# Fitting a minibinder to a HotDog domain protein

An arginine rises from an exposed β-strand of the target, a long, charged side chain between an alanine and a methionine. The target is a HotDog ACOT-type domain-containing protein from Chloroflexota, and the site combines this largely nonpolar stretch of sheet with arginine-rich loops and helix. Every structure and outcome described here is a computed prediction, and none has been measured.

The target sequence, which may cover only one domain of the protein, is: MIEPAAKRVAKSAVVMSQLMLPSDANPWGNVHGGSIMKLVDSAAGVVAIRHCRTRVVTARMDEMSFLEPVFIGNVVTLKASVNDTGRTSLEVGVRVEAEDLRSGRTWHVGSAYLIFVSLDDDGKPVTVPPLLSETPDEQRRRLGARDRRTRRQR

The 79-residue starting minibinder is: SMSVSDLTEAAMKLLENNEPFYVVTDDGTEVFAIPNEDSGEVFVIVVSKDGNEKFKAIPASEVSEERVYEVLKELLAQQ

A model of the two together, with the target as the first chain:
């Protein structure tokens, strides 16, 4: 039996960008938080599937605080990577940034943390590959994930 | 054709043994209840036929037939 090799954070990471359209916003041009959260879940799902190479399901999503509004015509960029792994679950972090195309101004919209469970074809949880955190930022995100897990247990 | 009560009873039997529960209902909805040792929670997840996911985590200390019923009723009603 071959144990799965540890996988580098960068191997599954994704950067996704999308132009905000009128369908993403209310009539006054403010992009719905739900439209952004759907993109967040999609970006995090890509990361989780790349890491696990299995079906995954979202088991938890912590509430995201929106630090600044997003408008029609802004480009939203989602930067997602695995923060930490458990036995059959993993936490993916997503940083959301927005850009005003005419001025070039960018800003941090918020960050989200999602828990996925890896599943086999019968819907049974299966082990996830171990994570290799290489950079100081990756190691900090791992410690943050462990802190969030500890707080949930209380 | 399983009711929320039927789903709850079946899930509790497995959860009491620290085992995951999974079924697909007649309309193609998938229902999971997964104990997660890493966080000390049970994840309750409902995936509709079209792939829409609804989910809620229950701390293991709060797991009971009543709590699991409430969560399943809530998630299935959001379909």

The binder presents a β-sheet to the strand carrying that arginine, the target's Arg60. Binder residues Phe32, Phe43, Ile45 and Phe55 supply most of the nonpolar contact, while its Glu30, Asp38, Glu41 and Glu53 form salt bridges or hydrogen bonds. Each step applies a pair of binder edits, chosen by a script, to the template, meaning the best design so far, and is judged against it.

## Step 1: N36H and I45Y

N36H with I45Y gives a large predicted loss. The binder's Ile45, on strand 3, rests against the target's Val57 and Ala59, whereas its Asn36, on strand 2, only grazes the target's Ser89. The variant cannot be placed reliably. Tyrosine may be too bulky for the isoleucine's space, though the histidine could also contribute. The template stands.

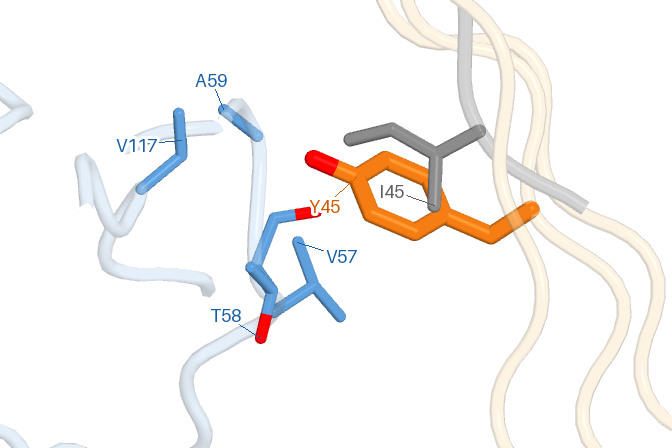
I45Y near target Val57, Thr58, Ala59 and Val117, with the old side chain gray, the new one orange and target residues blue. Dashes in these pictures mark polar contacts in a single prediction; the discussion ignores those that don't recur across predictions.

## Step 2: E30D and E41Q

With E30D and E41Q, the design is expected to be a much weaker binder and is set aside. The binder's Glu30 (strand 2) and Glu41 (strand 3) form salt bridges with the target's Arg55 and Arg60, respectively. Aspartate shortens one reach and glutamine removes the other charge, which may explain why no dependable pose emerges.

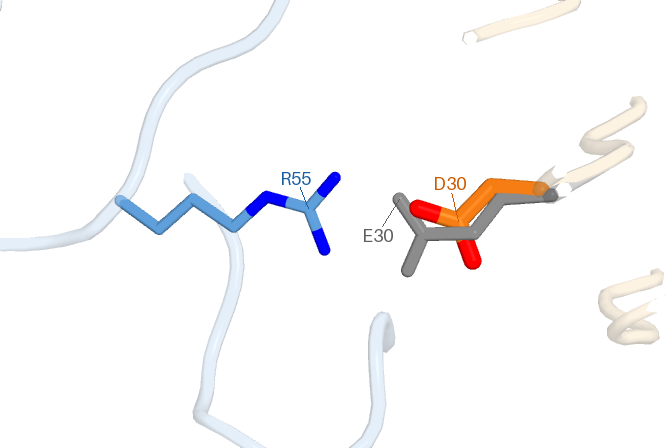
E30D and target Arg55, with the variant laid onto the earlier pose.

## Step 3: D38E and K56E

D38E and K56E bring a predicted gain and form the new template. In the binder's loop, Glu38 keeps the aspartate's contact with target Gly86 and its hydrogen bonds with target Gln153 and the Arg87 backbone. It gives up those with target Ser89 and Arg149, but now lies against Arg149. The binder's Glu37 also settles against target Arg87, and its Glu56, on strand 4, brushes target Ala59. Longer reach and a more negative binder plausibly suit this arginine-rich site, but the edits cannot be credited separately.

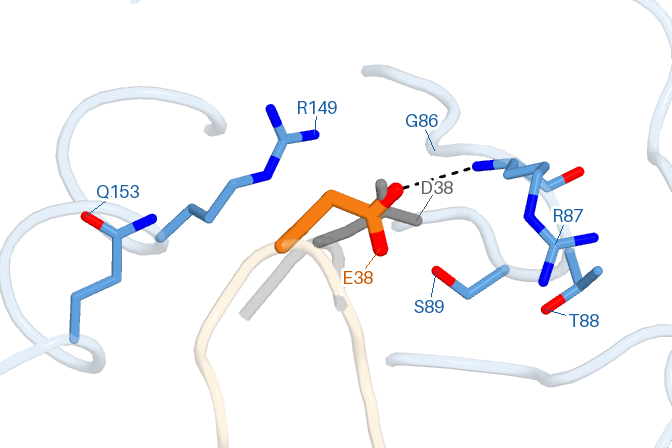
D38E among target Gly86, Arg87, Ser89, Arg149 and Gln153.

## Step 4: F43Y and S61E

Predicted binding is essentially unchanged by F43Y and S61E, so the template stays. The binder's Phe43, on strand 3, covers the target's nonpolar Ala59, Ile115 and Val117. Tyr43 instead meets target Lys124 and Pro125 in a different pose, perhaps because a hydroxyl fits the original patch poorly. Binder position 61, in a loop, makes no stable contact in either form.

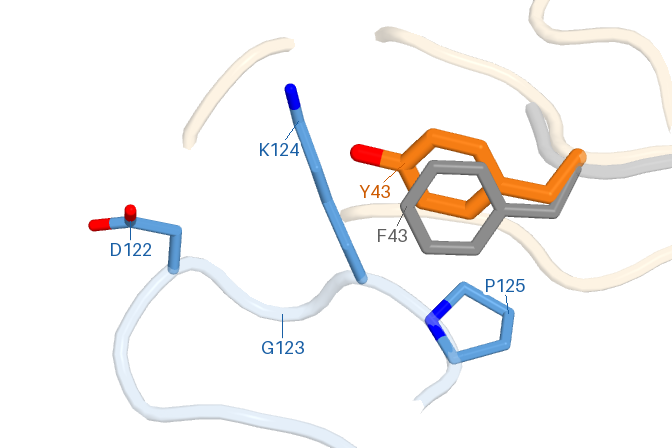
F43Y near target Lys124 and Pro125, with the old binder laid onto the new pose.

## Step 5: E53Q and F55M

A predicted loss follows E53Q and F55M, both on strand 4, and neither is kept. The binder's Glu53 hydrogen-bonds to both the backbone and the side chain of target Thr58, and Gln53 holds only the backbone. The binder's Phe55 spans target Thr58 through Met61, while Met55 reaches only Thr58 and Ala59. Binder Glu37 also stops leaning on target Arg87. A new hydrogen bond from binder Asn36 to target Ser89 apparently fails to compensate.

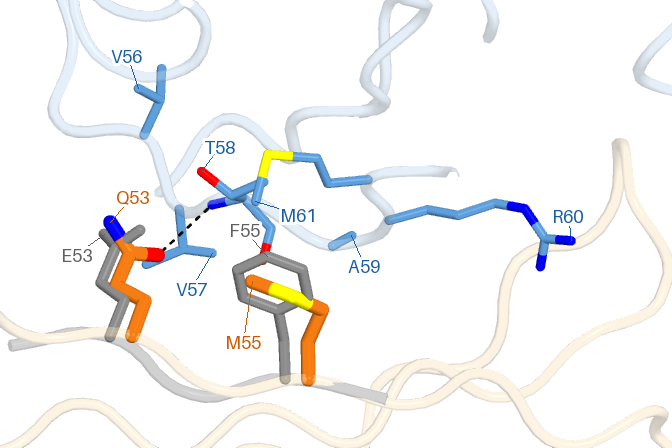
F55M and E53Q along the target strand from Val56 to Met61.

## Step 6: E37M and F43S

The variant with E37M and F43S is expected to bind far more weakly and is dropped. In the template, the binder's loop residue Glu37 forms a salt bridge with target Arg87, which methionine cannot do. Ser43 is too small to replace the binder's aromatic ring and, in a changed pose, touches target Pro125 instead. Either loss could unseat the binder.

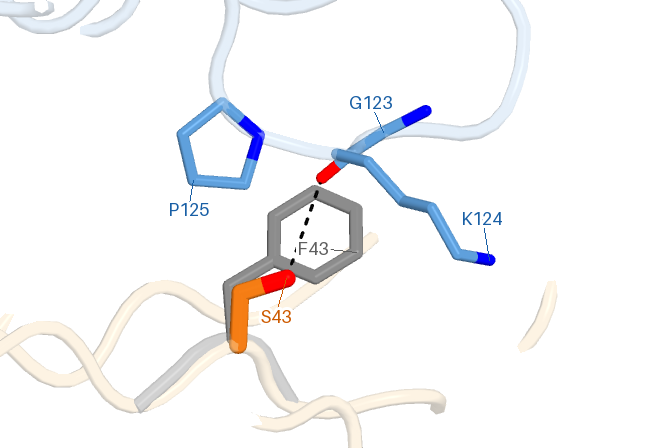
F43S near target Gly123, Lys124 and Pro125, with the old binder laid onto the new pose.

## Step 7: F43H and E53D

F43H and E53D produce a large predicted loss, leaving the template in place. Histidine offers a smaller, polar ring to the target's nonpolar patch, and aspartate may be too short for the hydrogen bonds with target Thr58. With no trustworthy pose, both explanations remain inferences.

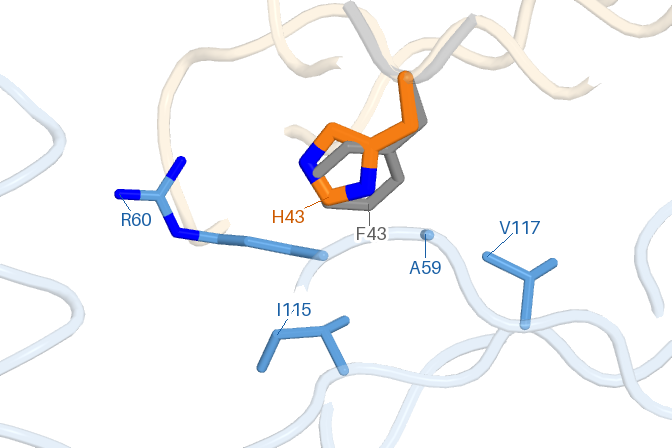
F43H near target Ala59, Arg60, Ile115 and Val117, with the variant laid onto the earlier pose.

## Step 8: S39D and E53M

Combining S39D with E53M is expected to give a much weaker binder, and the pair is discarded. In the binder's loop, Asp39 turns the serine's glancing contacts into salt bridges with target Arg149 and Arg152. However, binder Met53 trades the hydrogen bonds with target Thr58 for contact with target Val57. The pose shifts, and binder Glu37 parts from target Arg87. New salt bridges need not improve an interface as a whole.

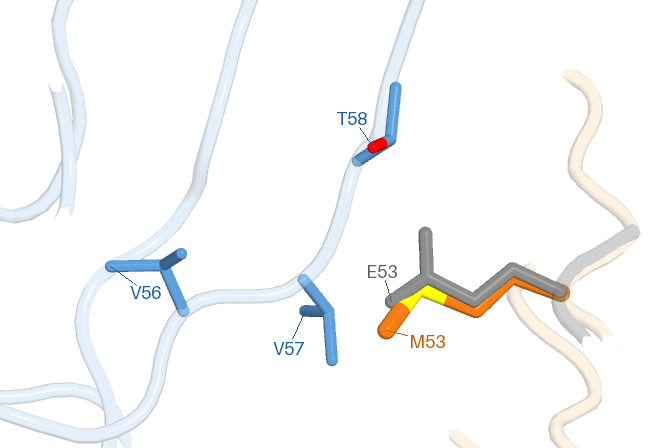
E53M beside target Val56, Val57 and Thr58.

## Step 9: E30R and A57I

For E30R and A57I, the result is a large predicted loss, and the template holds. The binder's Arg30 would face the target's Arg55 with a like charge, while isoleucine on strand 4 may crowd target Arg60, which the binder's small Ala57 touches. The variant's position is too uncertain to check either idea.

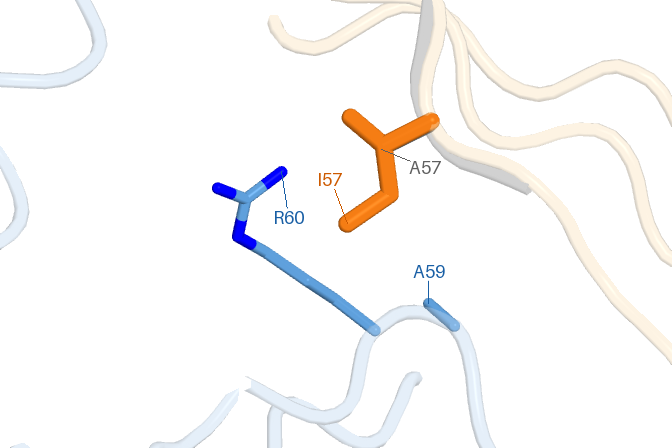
A57I near target Ala59 and Arg60, with the variant laid onto the earlier pose.

## Step 10: E37Q and E56K

E37Q and E56K are expected to weaken binding greatly and are not retained. The binder changes pose, and neither new residue keeps a lasting contact. Glutamine preserves the shape of binder Glu37 but lacks the charge that pairs with target Arg87. Restoring the binder's Lys56 also adds positive charge, so electrostatics is a plausible cause.

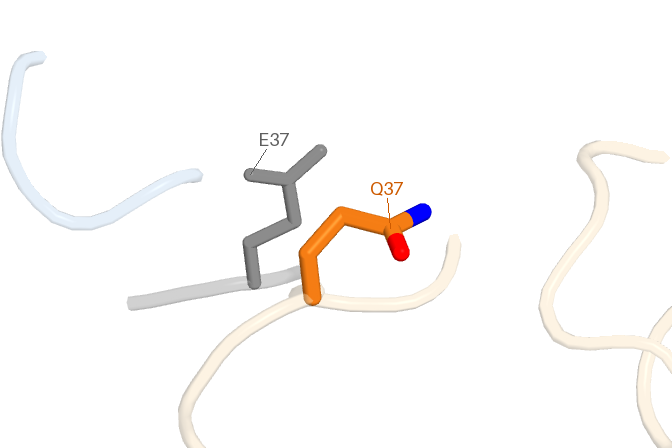
E37Q, with the old binder laid onto the new pose and no target residue close enough to draw.

## Step 11: E38D and E53G

A large predicted loss rules out E38D with E53G, for which no credible placement is found. Glycine removes the binder side chain that bonds to target Thr58 and may loosen strand 4. The starting binder docks with Asp38, so suspicion falls more on the glycine, although the edit is not isolated.

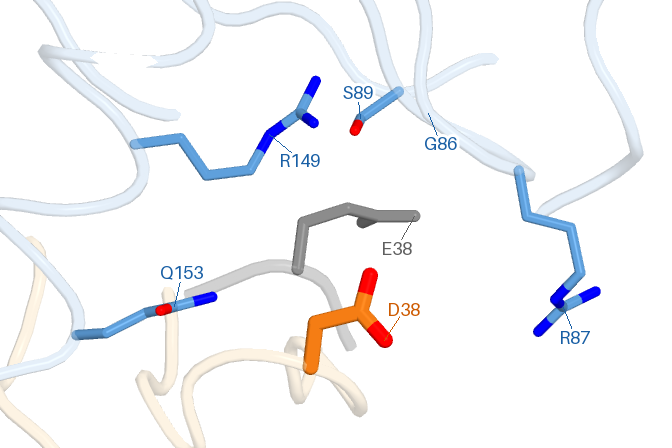
E38D near target Gly86, Arg87, Ser89 and Arg149, with the variant laid onto the earlier pose.

## Step 12: E37R and E56Q

With E37R and E56Q, a far weaker binder is expected, and the template is unchanged. The binder's salt bridge to target Arg87 disappears, as does its light touch on target Ala59, and the pose changes. As in steps 6 and 10, losing the acid at binder position 37 accompanies a different pose, suggesting that it helps orient the binder.

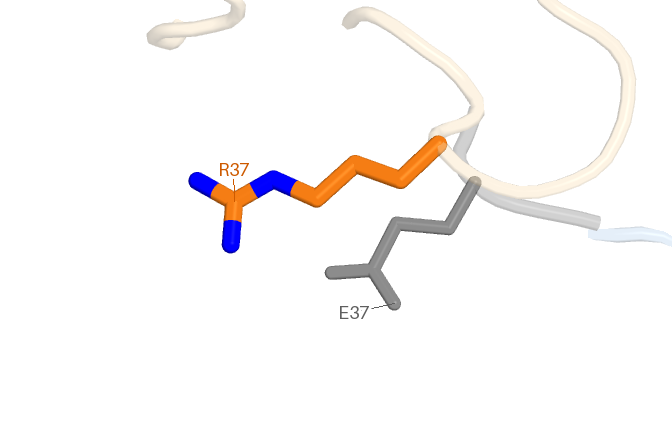
E37R, with the old binder laid onto the new pose and no target residue close enough to draw.

## Step 13: N17K and Y22R

N17K and Y22R yield a predicted gain, and both enter the template. Binder position 17, on helix 1, stays clear of the target. On strand 1, binder Tyr22 lies against target Asp122 and Gly123, whereas Arg22 keeps only Gly123 and approaches the like-charged target Arg55. Binder Phe32 also loses touch with target Val57 and Gly123. These contacts do not explain the improvement.

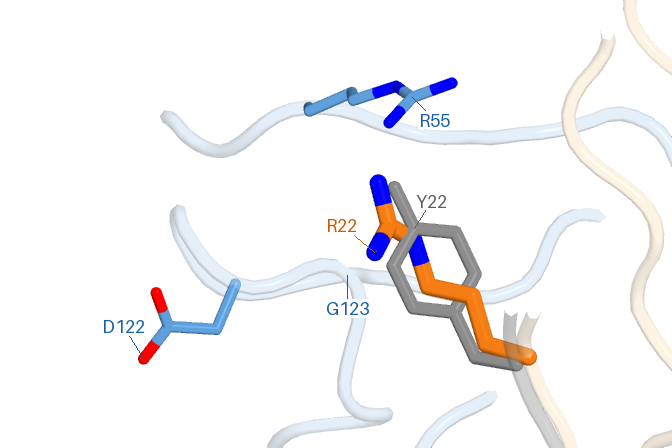
Y22R beside target Arg55, Asp122 and Gly123.

## Step 14: E30Q and E41Q

The pair E30Q and E41Q causes a large predicted loss and is abandoned. The amides match the binder's glutamates in length but cannot form salt bridges with target Arg55 and Arg60, and no convincing pose results. This suggests that charge matters at one or both positions.

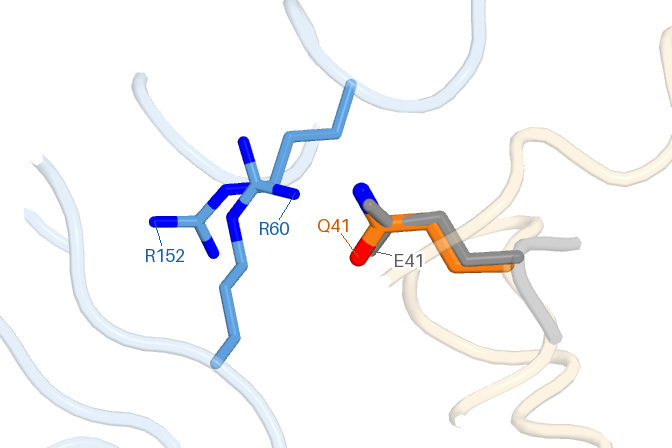
E41Q near target Arg60 and Arg152, with the variant laid onto the earlier pose.

## Step 15: E53K and F55L

E53K and F55L leave predicted binding about level, so the template remains. The binder's Glu53 sits near the like-charged target Asp41. Lys53 turns that encounter into a salt bridge and still hydrogen-bonds to the side chain of target Thr58, though not to its backbone. Binder Leu55 loses target Met61 but keeps Thr58 through Arg60, and binder Glu41 and Phe43 gain packing against that arginine. The changes may roughly cancel.

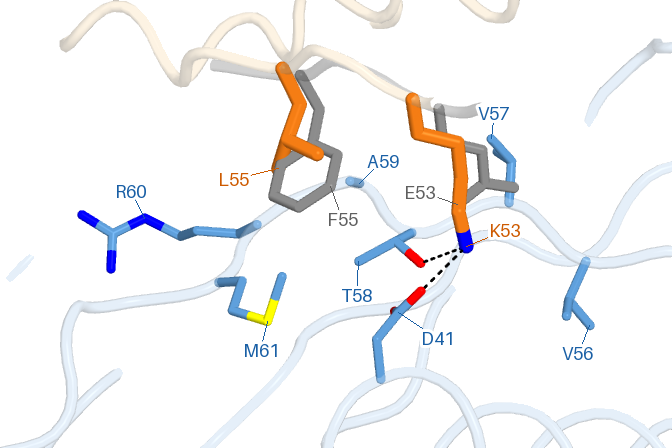
F55L and E53K near target Asp41 and the strand from Val56 to Met61.

## Step 16: E38A and E53G

Introducing E38A and E53G is expected to make a far weaker binder, and neither edit survives. Alanine lacks the carboxylate that binds the backbone of target Arg87, and glycine offers no side chain to target Thr58. The pose is unresolved, as with the same glycine in step 11, so the alanine's own effect is unknown.

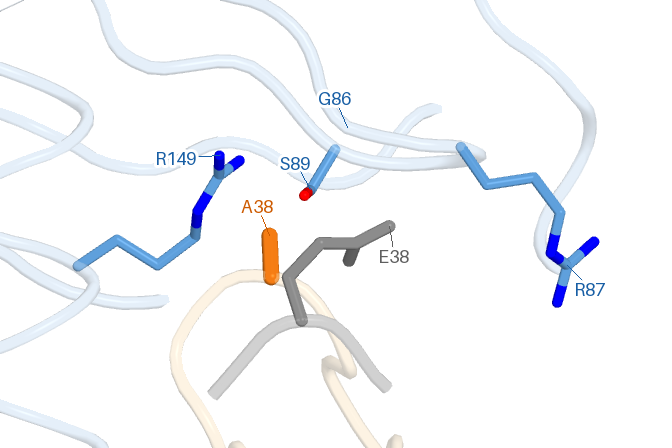
E38A near target Gly86, Arg87, Ser89 and Arg149, with the variant laid onto the earlier pose.

## Step 17: E38D and F43V

E38D with F43V amounts to a large predicted loss, and the template is kept. The binder's Asp38 hydrogen-bonds extensively with target Arg87, Thr88 and Ser89, but no longer lies against Arg149. Its Val43 reaches target Ala59 while losing Ile115 and Val117, and binder Arg22, Glu41 and Ile45 each lose some packing. The extra hydrogen bonds seem unable to offset the thinner packing.

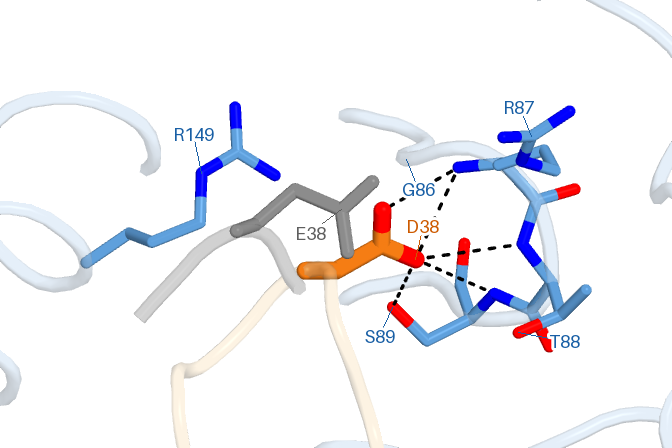
E38D among target Gly86, Arg87, Thr88, Ser89 and Arg149.

## Step 18: N36D and K54T

A predicted gain comes with N36D and K54T, which are carried forward. The binder's Asp36 skims target Ser89 just as the asparagine does, and position 54, on its strand 4, makes no stable contact before or after. The contacts offer no explanation, although both edits make the binder more negative, which could suit the target's arginines.

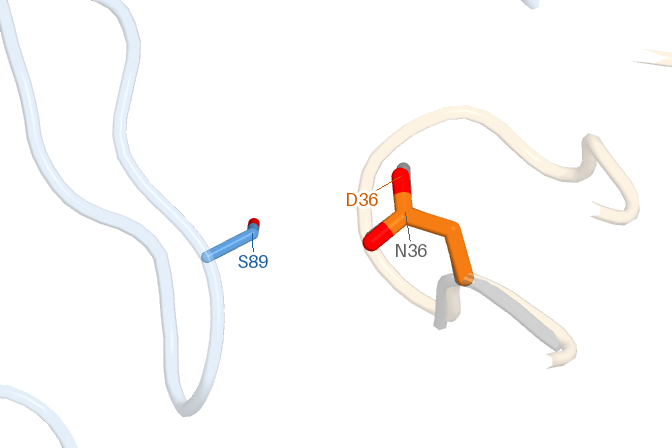
N36D beside target Ser89.

## Step 19: E30Y and E53M

E30Y and E53M lead to a large predicted loss and are rejected. Tyrosine cannot make the binder's salt bridge to target Arg55, and methionine is a poor hydrogen-bond partner for target Thr58. The variant has no reliable pose, so the two effects cannot be separated.

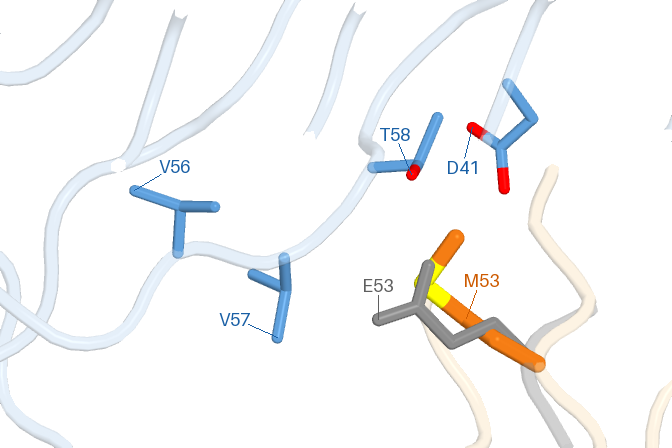
E53M near target Asp41, Val56, Val57 and Thr58, with the variant laid onto the earlier pose.

## The final design

The best design is the template from step 18, carrying N17K, Y22R, N36D, D38E, K54T and K56E. It is expected to be a much stronger binder than the start, and its interface is predicted with confidence. In this model, binder Arg22 also hydrogen-bonds to the backbone of target Asp122.

Its sequence is: SMSVSDLTEAAMKLLEKNEPFRVVTDDGTEVFAIPDEESGEVFVIVVSKDGNETFEAIPASEVSEERVYEVLKELLAQQ

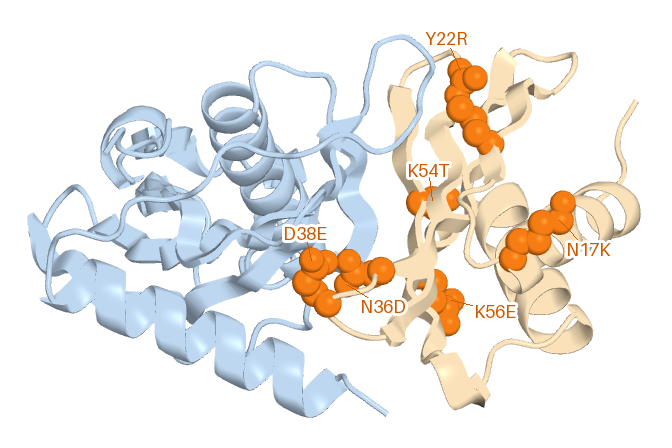
The final complex, with the target pale blue, the binder pale orange and side chains that differ from the start as orange spheres.

## What the target wants

The predictions favor a nonpolar center with acids around it, though paired edits leave individual contributions uncertain. The center uses binder Phe43 over target Ala59, Ile115 and Val117, binder Ile45 against target Val57 and Ala59, and binder Phe55 along target Thr58 to Met61. Leucine at binder position 55 is tolerated alongside Lys53. The binder's Pro20, Phe32 and Ile34 add untested contacts with target Leu119 and Pro125.

Around this center, the models favor glutamates at binder positions 30, 37 and 41, facing target Arg55, Arg87 and Arg60, and at position 38, reaching the target's Arg87 backbone and Arg149. Binder position 53 appears to need a long polar side chain that bonds to the side chain of target Thr58, as glutamate and lysine do.

The predictions argue against neutralizing or reversing the acids that face arginines, putting small or polar residues such as valine, serine or histidine at binder position 43, and placing glycine, methionine or aspartate at 53. More tentatively, they disfavor added bulk at binder positions 45 and 57. The predicted gains all come from edits at the margins that leave the central side chains and salt bridges in place.